Side-chain replacements in a minibinder against a SnoaL-like domain-containing protein

The target is a SnoaL-like domain-containing protein from a Nitrososphaerota archaeon.

Target sequence: MRVQEEERQKILSRVMAVPEAISMKNKSRILKMYDSFNPKFSSFEDVPDYSLVDGSRFRRFIEELSEIKSASIDRQKVRLDFLAKDVALVTGVDDWRIETRGRVSKGRSRFTIIFWRRGTWKVIHEHFTRIPRQKDG

Starting binder sequence: DDDDLDDLDSEEGQALMMRFMELHKMAENTTDKAEKKAIYSQIYALAKAHGLEFYFVSEDILEFLAQ

Computed backbone of the complex, before any changes:
Amino acid sequence: MRVQEEERQKILSRVMAVPEAISMKNKSRILKMYDSFNPKFSSFEDVPDYSLVDGSRFRRFIEELSEIKSASIDRQKVRLDFLAKDVALVTGVDDWRIETRGRVSKGRSRFTIIFWRRGTWKVIHEHFTRIPRQKDG
Amino acid sequence: DDDDLDDLDSEEGQALMMRFMELHKMAENTTDKAEKKAIYSQIYALAKAHGLEFYFVSEDILEFLAQ
């Protein structure tokens, strides 16, 4: 199975562009990187009720970005592995801060992202899991 | 690399993306088969006019329109 450095850089560029696009509320940029009109798209979010999100519900979340005052996502520890020439597994950790309606929420989450090349590399699945805060002592 | 989607970065392209979102949302919210077919036909025509069928026209849409 052949892996090209150009394909790796395309995927990593998109992985790192997602936090910026969210913070700028650039809906079309996010939708360009996510295969959310594909019926196979799904996502697990790191907030209640932890239900599986399909493409339709994901697009609604993107529309609701205009309701966020600010978002900051520090994406780190990114690792990319090609599982096939058209499938990539990306893992990492996000430190995030989101402000809505005068309320600030922040946290740290692990993520797993599957990219599938259909014309170009787009996210077909992602999974976010909250990392609990450790207690002192 | 993904030249087909580069046009979506402009103000006009952003408006086009939002229109696809709204049309898909309208189709998902209707129970009337004739209305749904009309909306799916609009999605197909709009996507074809811009060369974006691969990204916005799912197999489910094509199967529905073929009925």

Every structure and every effect on binding described here is a computational prediction rather than a measurement.

In the first trial, the variant with glutamine in place of both Glu28 and Phe54 is predicted to bind far less tightly than the starting design, and has no reliable pose. Glu28, in the binder's first helix, hydrogen-bonds to target Ser56 and pairs with target Arg59, while Phe54, in the third, lies against target Arg118. The loss of either the charge or the ring could be responsible.

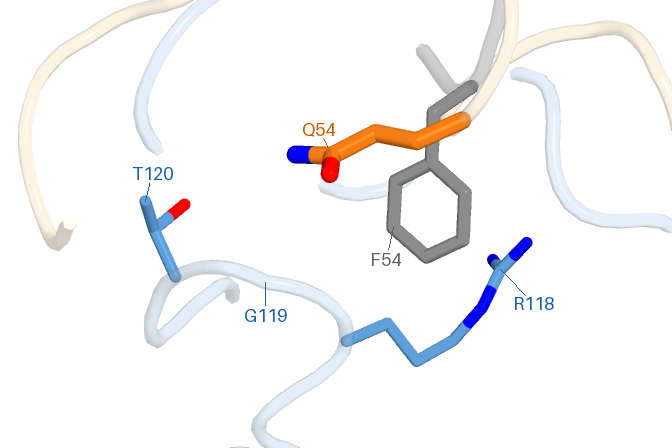
Glutamine (orange) in place of binder Phe54 (gray), with target Arg118, Gly119 and Thr120 (blue). In every panel, a dashed line is a polar contact in that particular model; the text counts only contacts that most of the models share.

With serine in place of Leu8 and phenylalanine in place of Met17, the binder is expected to hold the target much less firmly. Leu8 only grazes target Ser28, whereas Met17 rests on target Ser28 and Leu31, where a rigid ring may fit poorly.

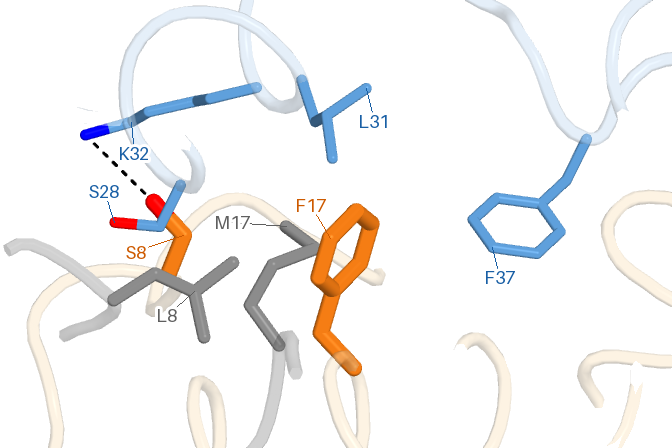
Phenylalanine and serine in place of binder Met17 and Leu8, with target Ser28, Leu31 and Lys32.

For predicted binding, lysine in place of Asp1, valine in place of Leu5 and threonine in place of Asp6 are together very harmful. In the binder's opening loop, Asp1 forms a salt bridge with target Lys10, and Leu5 and Asp6 meet target Lys32. Removing acids probably weakens the attraction to these lysines.

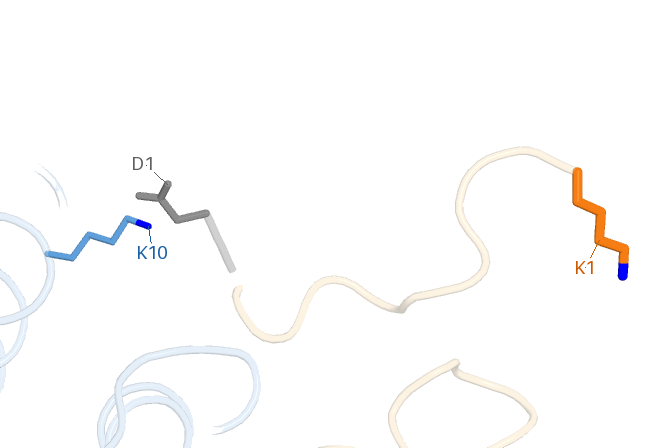
Lysine in place of binder Asp1, overlaid on the earlier pose, with target Lys10.

The variant with alanine in place of Asp2 and glycine in place of Met18 is predicted to bind less tightly than the running best. Asp2 has no steady partner, but Met18 leans on target Lys27. Glycine would remove that packing and may loosen the first helix.

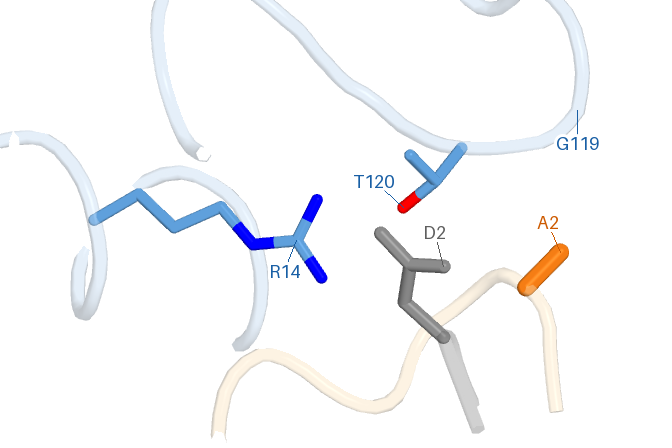
Alanine in place of binder Asp2, with target Arg14, Gly119 and Thr120.

With glutamate in place of Asp9, phenylalanine in place of His24 and isoleucine in place of Tyr55, the modelled hold is less firm. The original residues meet target Lys32, Phe37 and Lys122 respectively. The variant's placement is uncertain, so contacts cannot show which replacement is at fault.

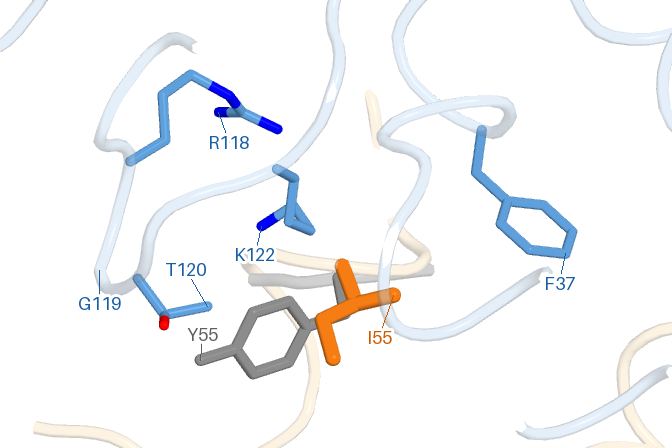
Isoleucine in place of binder Tyr55, with target Arg118, Thr120 and Lys122.

Glutamate in place of Asp1, with leucine in place of Phe20, is very harmful to computed binding. Glutamate keeps the charge that pairs with target Lys10, and Phe20 only brushes target Phe37, so the old contacts hardly explain so large a loss.

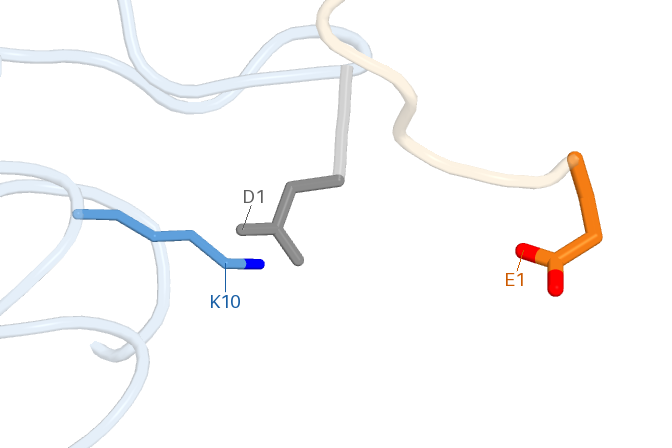
Glutamate in place of binder Asp1, overlaid on the earlier pose, with target Lys10.

The variant with only phenylalanine in place of His24 is predicted to bind more tightly, and becomes the running best. Both rings lie against target Phe37, but the less polar phenylalanine presumably suits that aromatic surface better. The earlier loss involving this replacement therefore seems due to its companions.

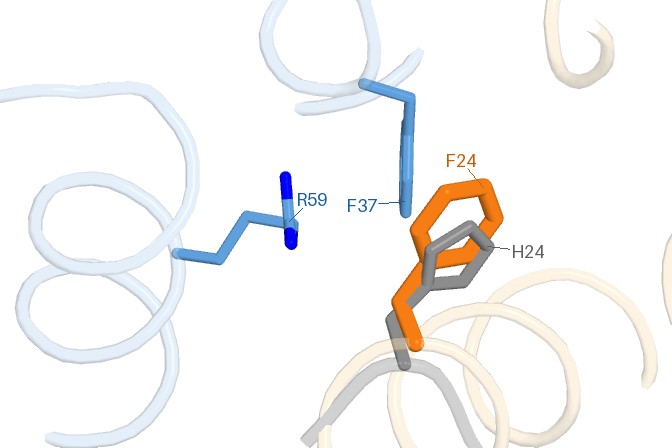
Phenylalanine in place of binder His24, with target Phe37 and Arg59.

With alanine in place of Lys25 and tryptophan in place of Glu28, the binder is expected to hold far less firmly. Neither new side chain can keep the first helix's salt bridges, from Lys25 to target Glu63 and from Glu28 to target Arg59, which suggests that this charge pairing matters.

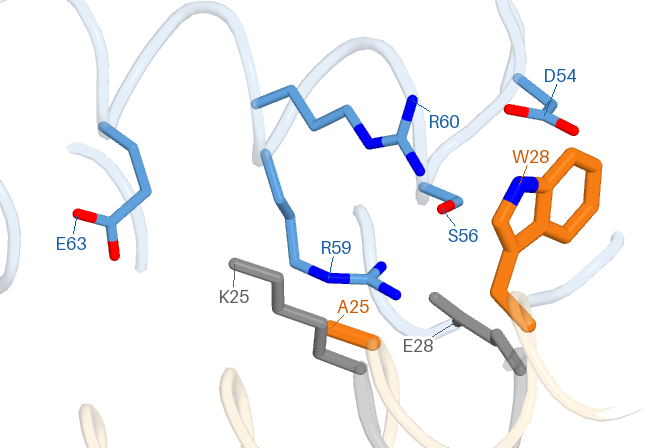
Alanine and tryptophan in place of binder Lys25 and Glu28, with target Ser56, Arg59 and Glu63.

For predicted binding, valine in place of Met17 and glutamine in place of Phe24 are jointly very damaging. Both old residues touch target Phe37, and Met17 also reaches target Ser28 and Leu31. A short branched residue and a polar amide probably cover this patch poorly.

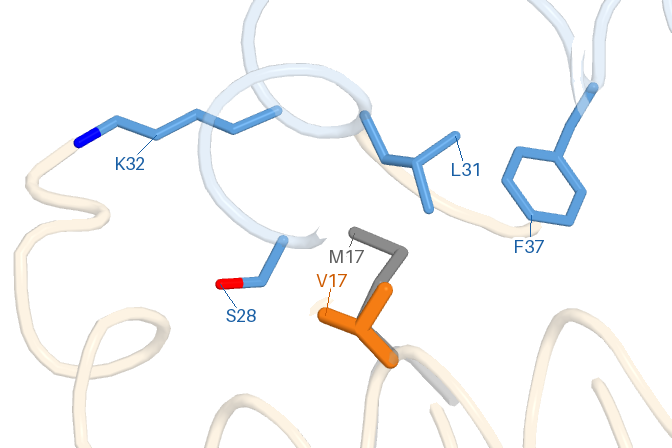
Valine in place of binder Met17, with target Ser28, Leu31 and Phe37.

The variant with tyrosine in place of Asp1 is predicted to bind about as tightly as the running best, and is not kept. Asp1 by now only skims target Gly119, and tyrosine only skims target Lys10. Binder Phe54 loses its backbone hydrogen bond to target Arg118 without evident cost.

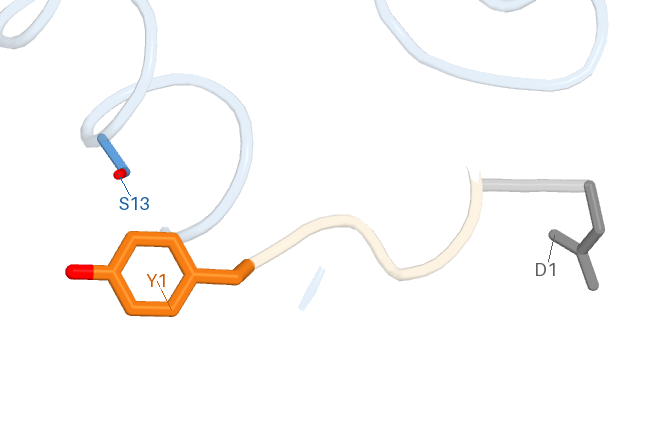
Tyrosine in place of binder Asp1, the old binder overlaid on the new pose, with target Ser13.

With aspartate in place of Phe54, phenylalanine in place of Tyr55 and tyrosine in place of Phe56, the computed hold is much weaker. These third-helix rings cover target Arg118, Gly119, Lys122 and Phe37. The replacements may disrupt that packing, although no dependable pose emerges to show how.

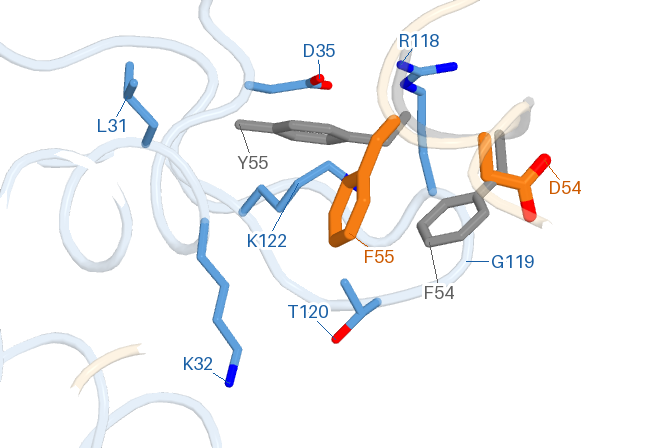
Aspartate and phenylalanine in place of binder Phe54 and Tyr55, overlaid on the earlier pose, with target Arg118 and Lys122.

Leucine in place of Gln14, tryptophan in place of Met21 and isoleucine in place of Phe56 greatly harm predicted binding. Met21 sits among target Leu31, Phe37, Arg59 and Glu63, where tryptophan may be too bulky. Gln14 on target Ser28 and Phe56 on target Phe37 could equally be missed.

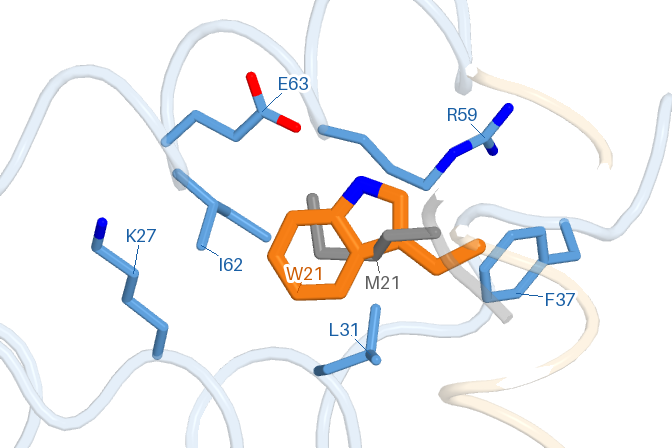
Tryptophan in place of binder Met21, with target Leu31, Phe37, Arg59 and Glu63.

The variant with glutamate in place of Leu8 and valine in place of Ile39 is predicted to bind more tightly, and both replacements are carried forward. Where leucine made little contact, Glu8 forms a salt bridge with target Arg29 and a backbone hydrogen bond to target Lys32, although binder Asp6 and Asp9 lose their bridges to that lysine. Position 39, in the second helix, has no steady target contact, so Glu8 is the likelier, though unproven, cause.

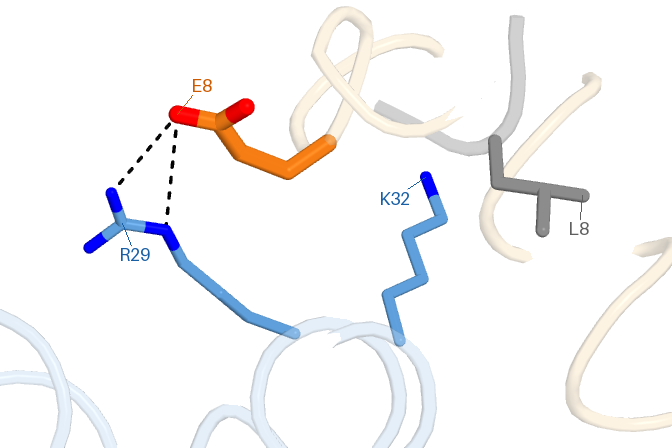
Glutamate in place of binder Leu8, the old binder overlaid on the new pose, with target Arg29 and Lys32.

With aspartate in place of Gly13 and isoleucine in place of Phe54, the binder is expected to hold more firmly, and becomes the running best. Asp13 scarcely touches target Lys32 but brings an opposite charge near it, and binder Asp9 regains its bridge there. Ile54 keeps the packing against target Arg118 and restores the backbone hydrogen bond, so a ring appears unnecessary. Neither replacement can be credited alone.

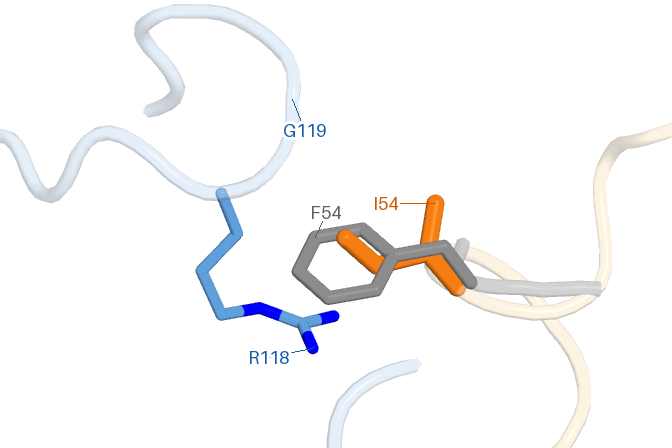
Isoleucine in place of binder Phe54, with target Arg118 and Gly119.

For predicted binding, arginine in place of Tyr55 is harmful. Tyrosine hydrogen-bonds to the backbone of target Arg118 and Thr120 and lies along target Gly119, Thr120 and Lys122. Arginine retains only the contact with Lys122, whose like charge probably repels it.

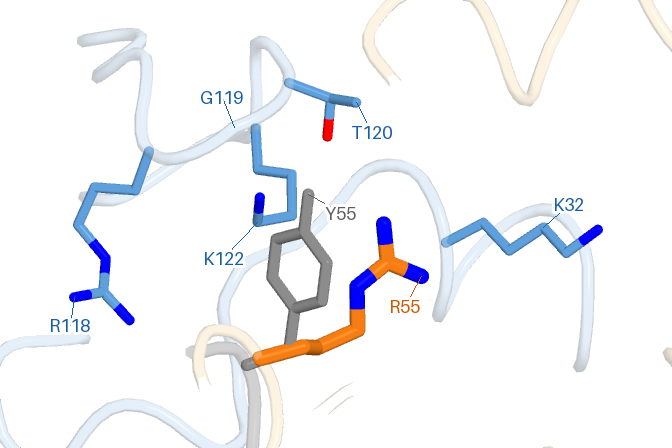
Arginine in place of binder Tyr55, with target Arg118, Thr120 and Lys122.

The variant with isoleucine in place of Tyr55 is predicted to bind far less tightly than the running best. Isoleucine still touches target Lys122, but its side chain cannot form hydrogen bonds, and binder Phe20 comes away from target Phe37. New contacts from the opening loop to target Arg14 and Met33 apparently do not compensate.

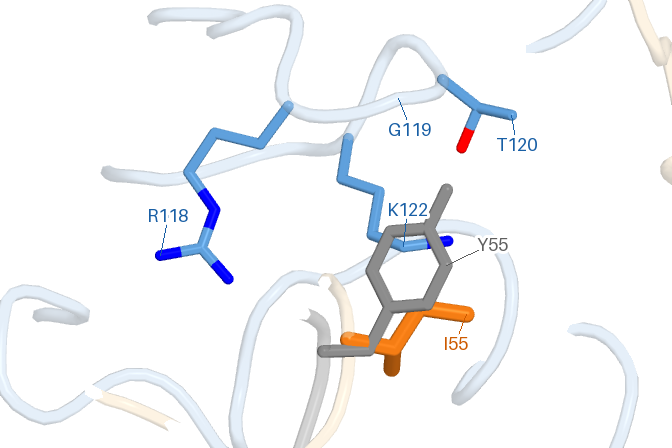
Isoleucine in place of binder Tyr55, with target Arg118, Thr120 and Lys122.

With leucine in place of Met17 and arginine in place of Tyr55, the modelled hold is far less firm. Leu17 lacks methionine's contacts with target Leu31 and Phe37, and binder Met18 leaves target Lys27. Arg55 trades tyrosine's hydrogen bonds for bonding to the backbone of target Leu31, which seems a poor return for the lost packing.

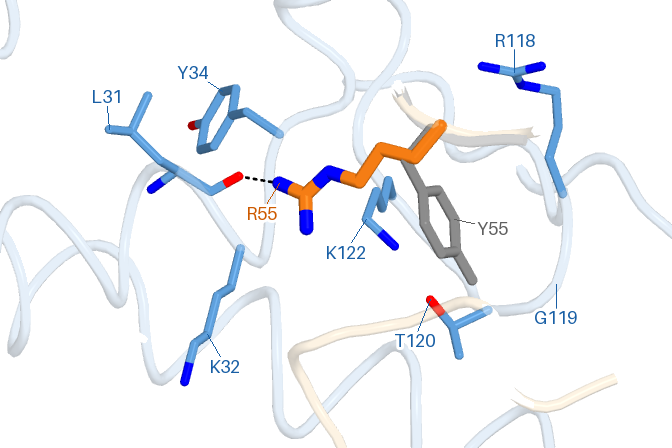
Arginine in place of binder Tyr55, with target Leu31, Lys32 and Lys122.

Leucine in place of Met17, lysine in place of Ile54 and arginine in place of Tyr55 together benefit predicted binding, and all are kept. Leu17 now reaches target Leu31, Arg55 hydrogen-bonds to the backbone of target Leu31 and Lys32, and binder Asp4 gains hydrogen bonds to target Thr120, although binder Asp9 loses its polar contacts. Only Lys54 separates this variant from the previous one, so it makes the difference in this setting. Since it retains just the backbone hydrogen bond to target Arg118, it may act indirectly, by letting its neighbours settle differently.

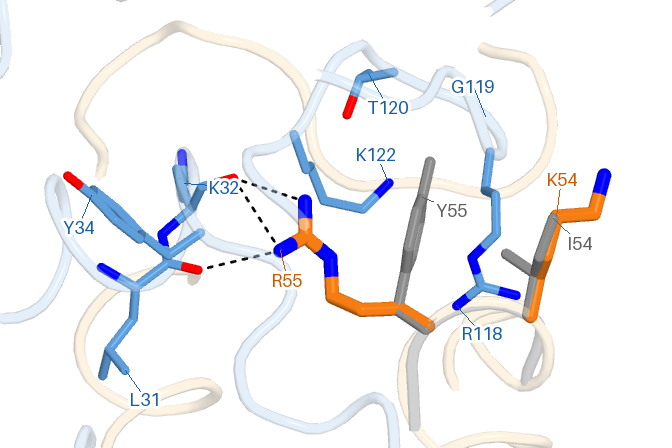
Lysine and arginine in place of binder Ile54 and Tyr55, with target Leu31, Lys32 and Arg118.

The variant with glutamate in place of Phe20 and asparagine in place of Phe56 is predicted to bind far less tightly than the running best, and cannot be placed reliably. Both rings rest on target Phe37, and polar replacements probably break up this hydrophobic cluster.

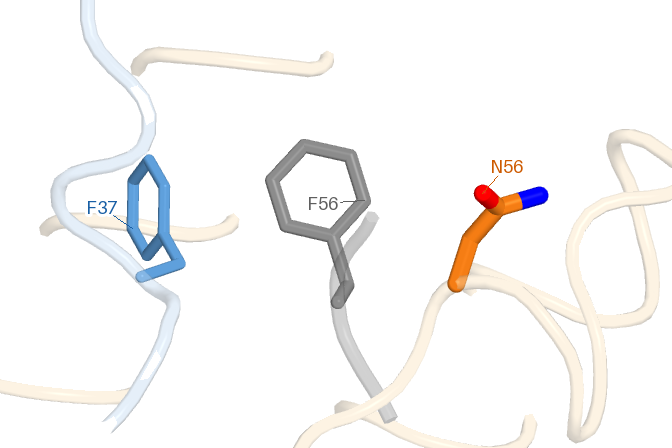
Asparagine in place of binder Phe56, overlaid on the earlier pose, with target Phe37.

The best design overall carries Glu8, Asp13, Leu17, Phe24, Val39, Lys54 and Arg55. It is predicted to bind far more tightly than the starting design, and its interface is modelled with confidence.

Final binder sequence: DDDDLDDEDSEEDQALLMRFMELFKMAENTTDKAEKKAVYSQIYALAKAHGLEKRFVSEDILEFLAQ

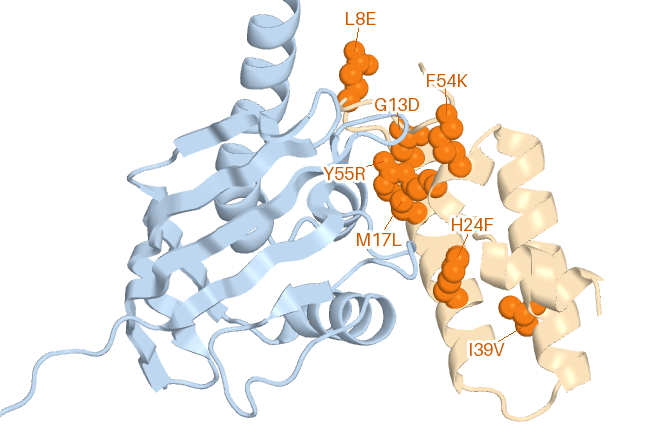
The final complex, with the target pale blue, the binder pale orange and the side chains that differ from the start as orange spheres.

The predictions favor a binder that surrounds target Phe37 with phenylalanines at positions 20, 24 and 56, and covers target Leu31 with Met21 and with methionine or, in the final combination, leucine at 17. Around this core they favor complementary charges: binder Lys25 and Glu28 facing target Glu63 and Arg59, and an acidic opening loop, together with Asp13, facing target Arg14, Lys32 and Lys122. At binder position 55 they prefer a side chain that hydrogen-bonds to the target backbone, either tyrosine or, only alongside Leu17 and Lys54, arginine. Position 54 bonds through its backbone and need not be aromatic.

The predictions weigh against isoleucine at binder position 55 and against arginine introduced there alone. With less certainty, since these replacements come in groups, they also disfavor polar residues against target Phe37, bulky rings at binder positions 17 and 21, glycine at 18, and the removal of the first helix's salt bridges.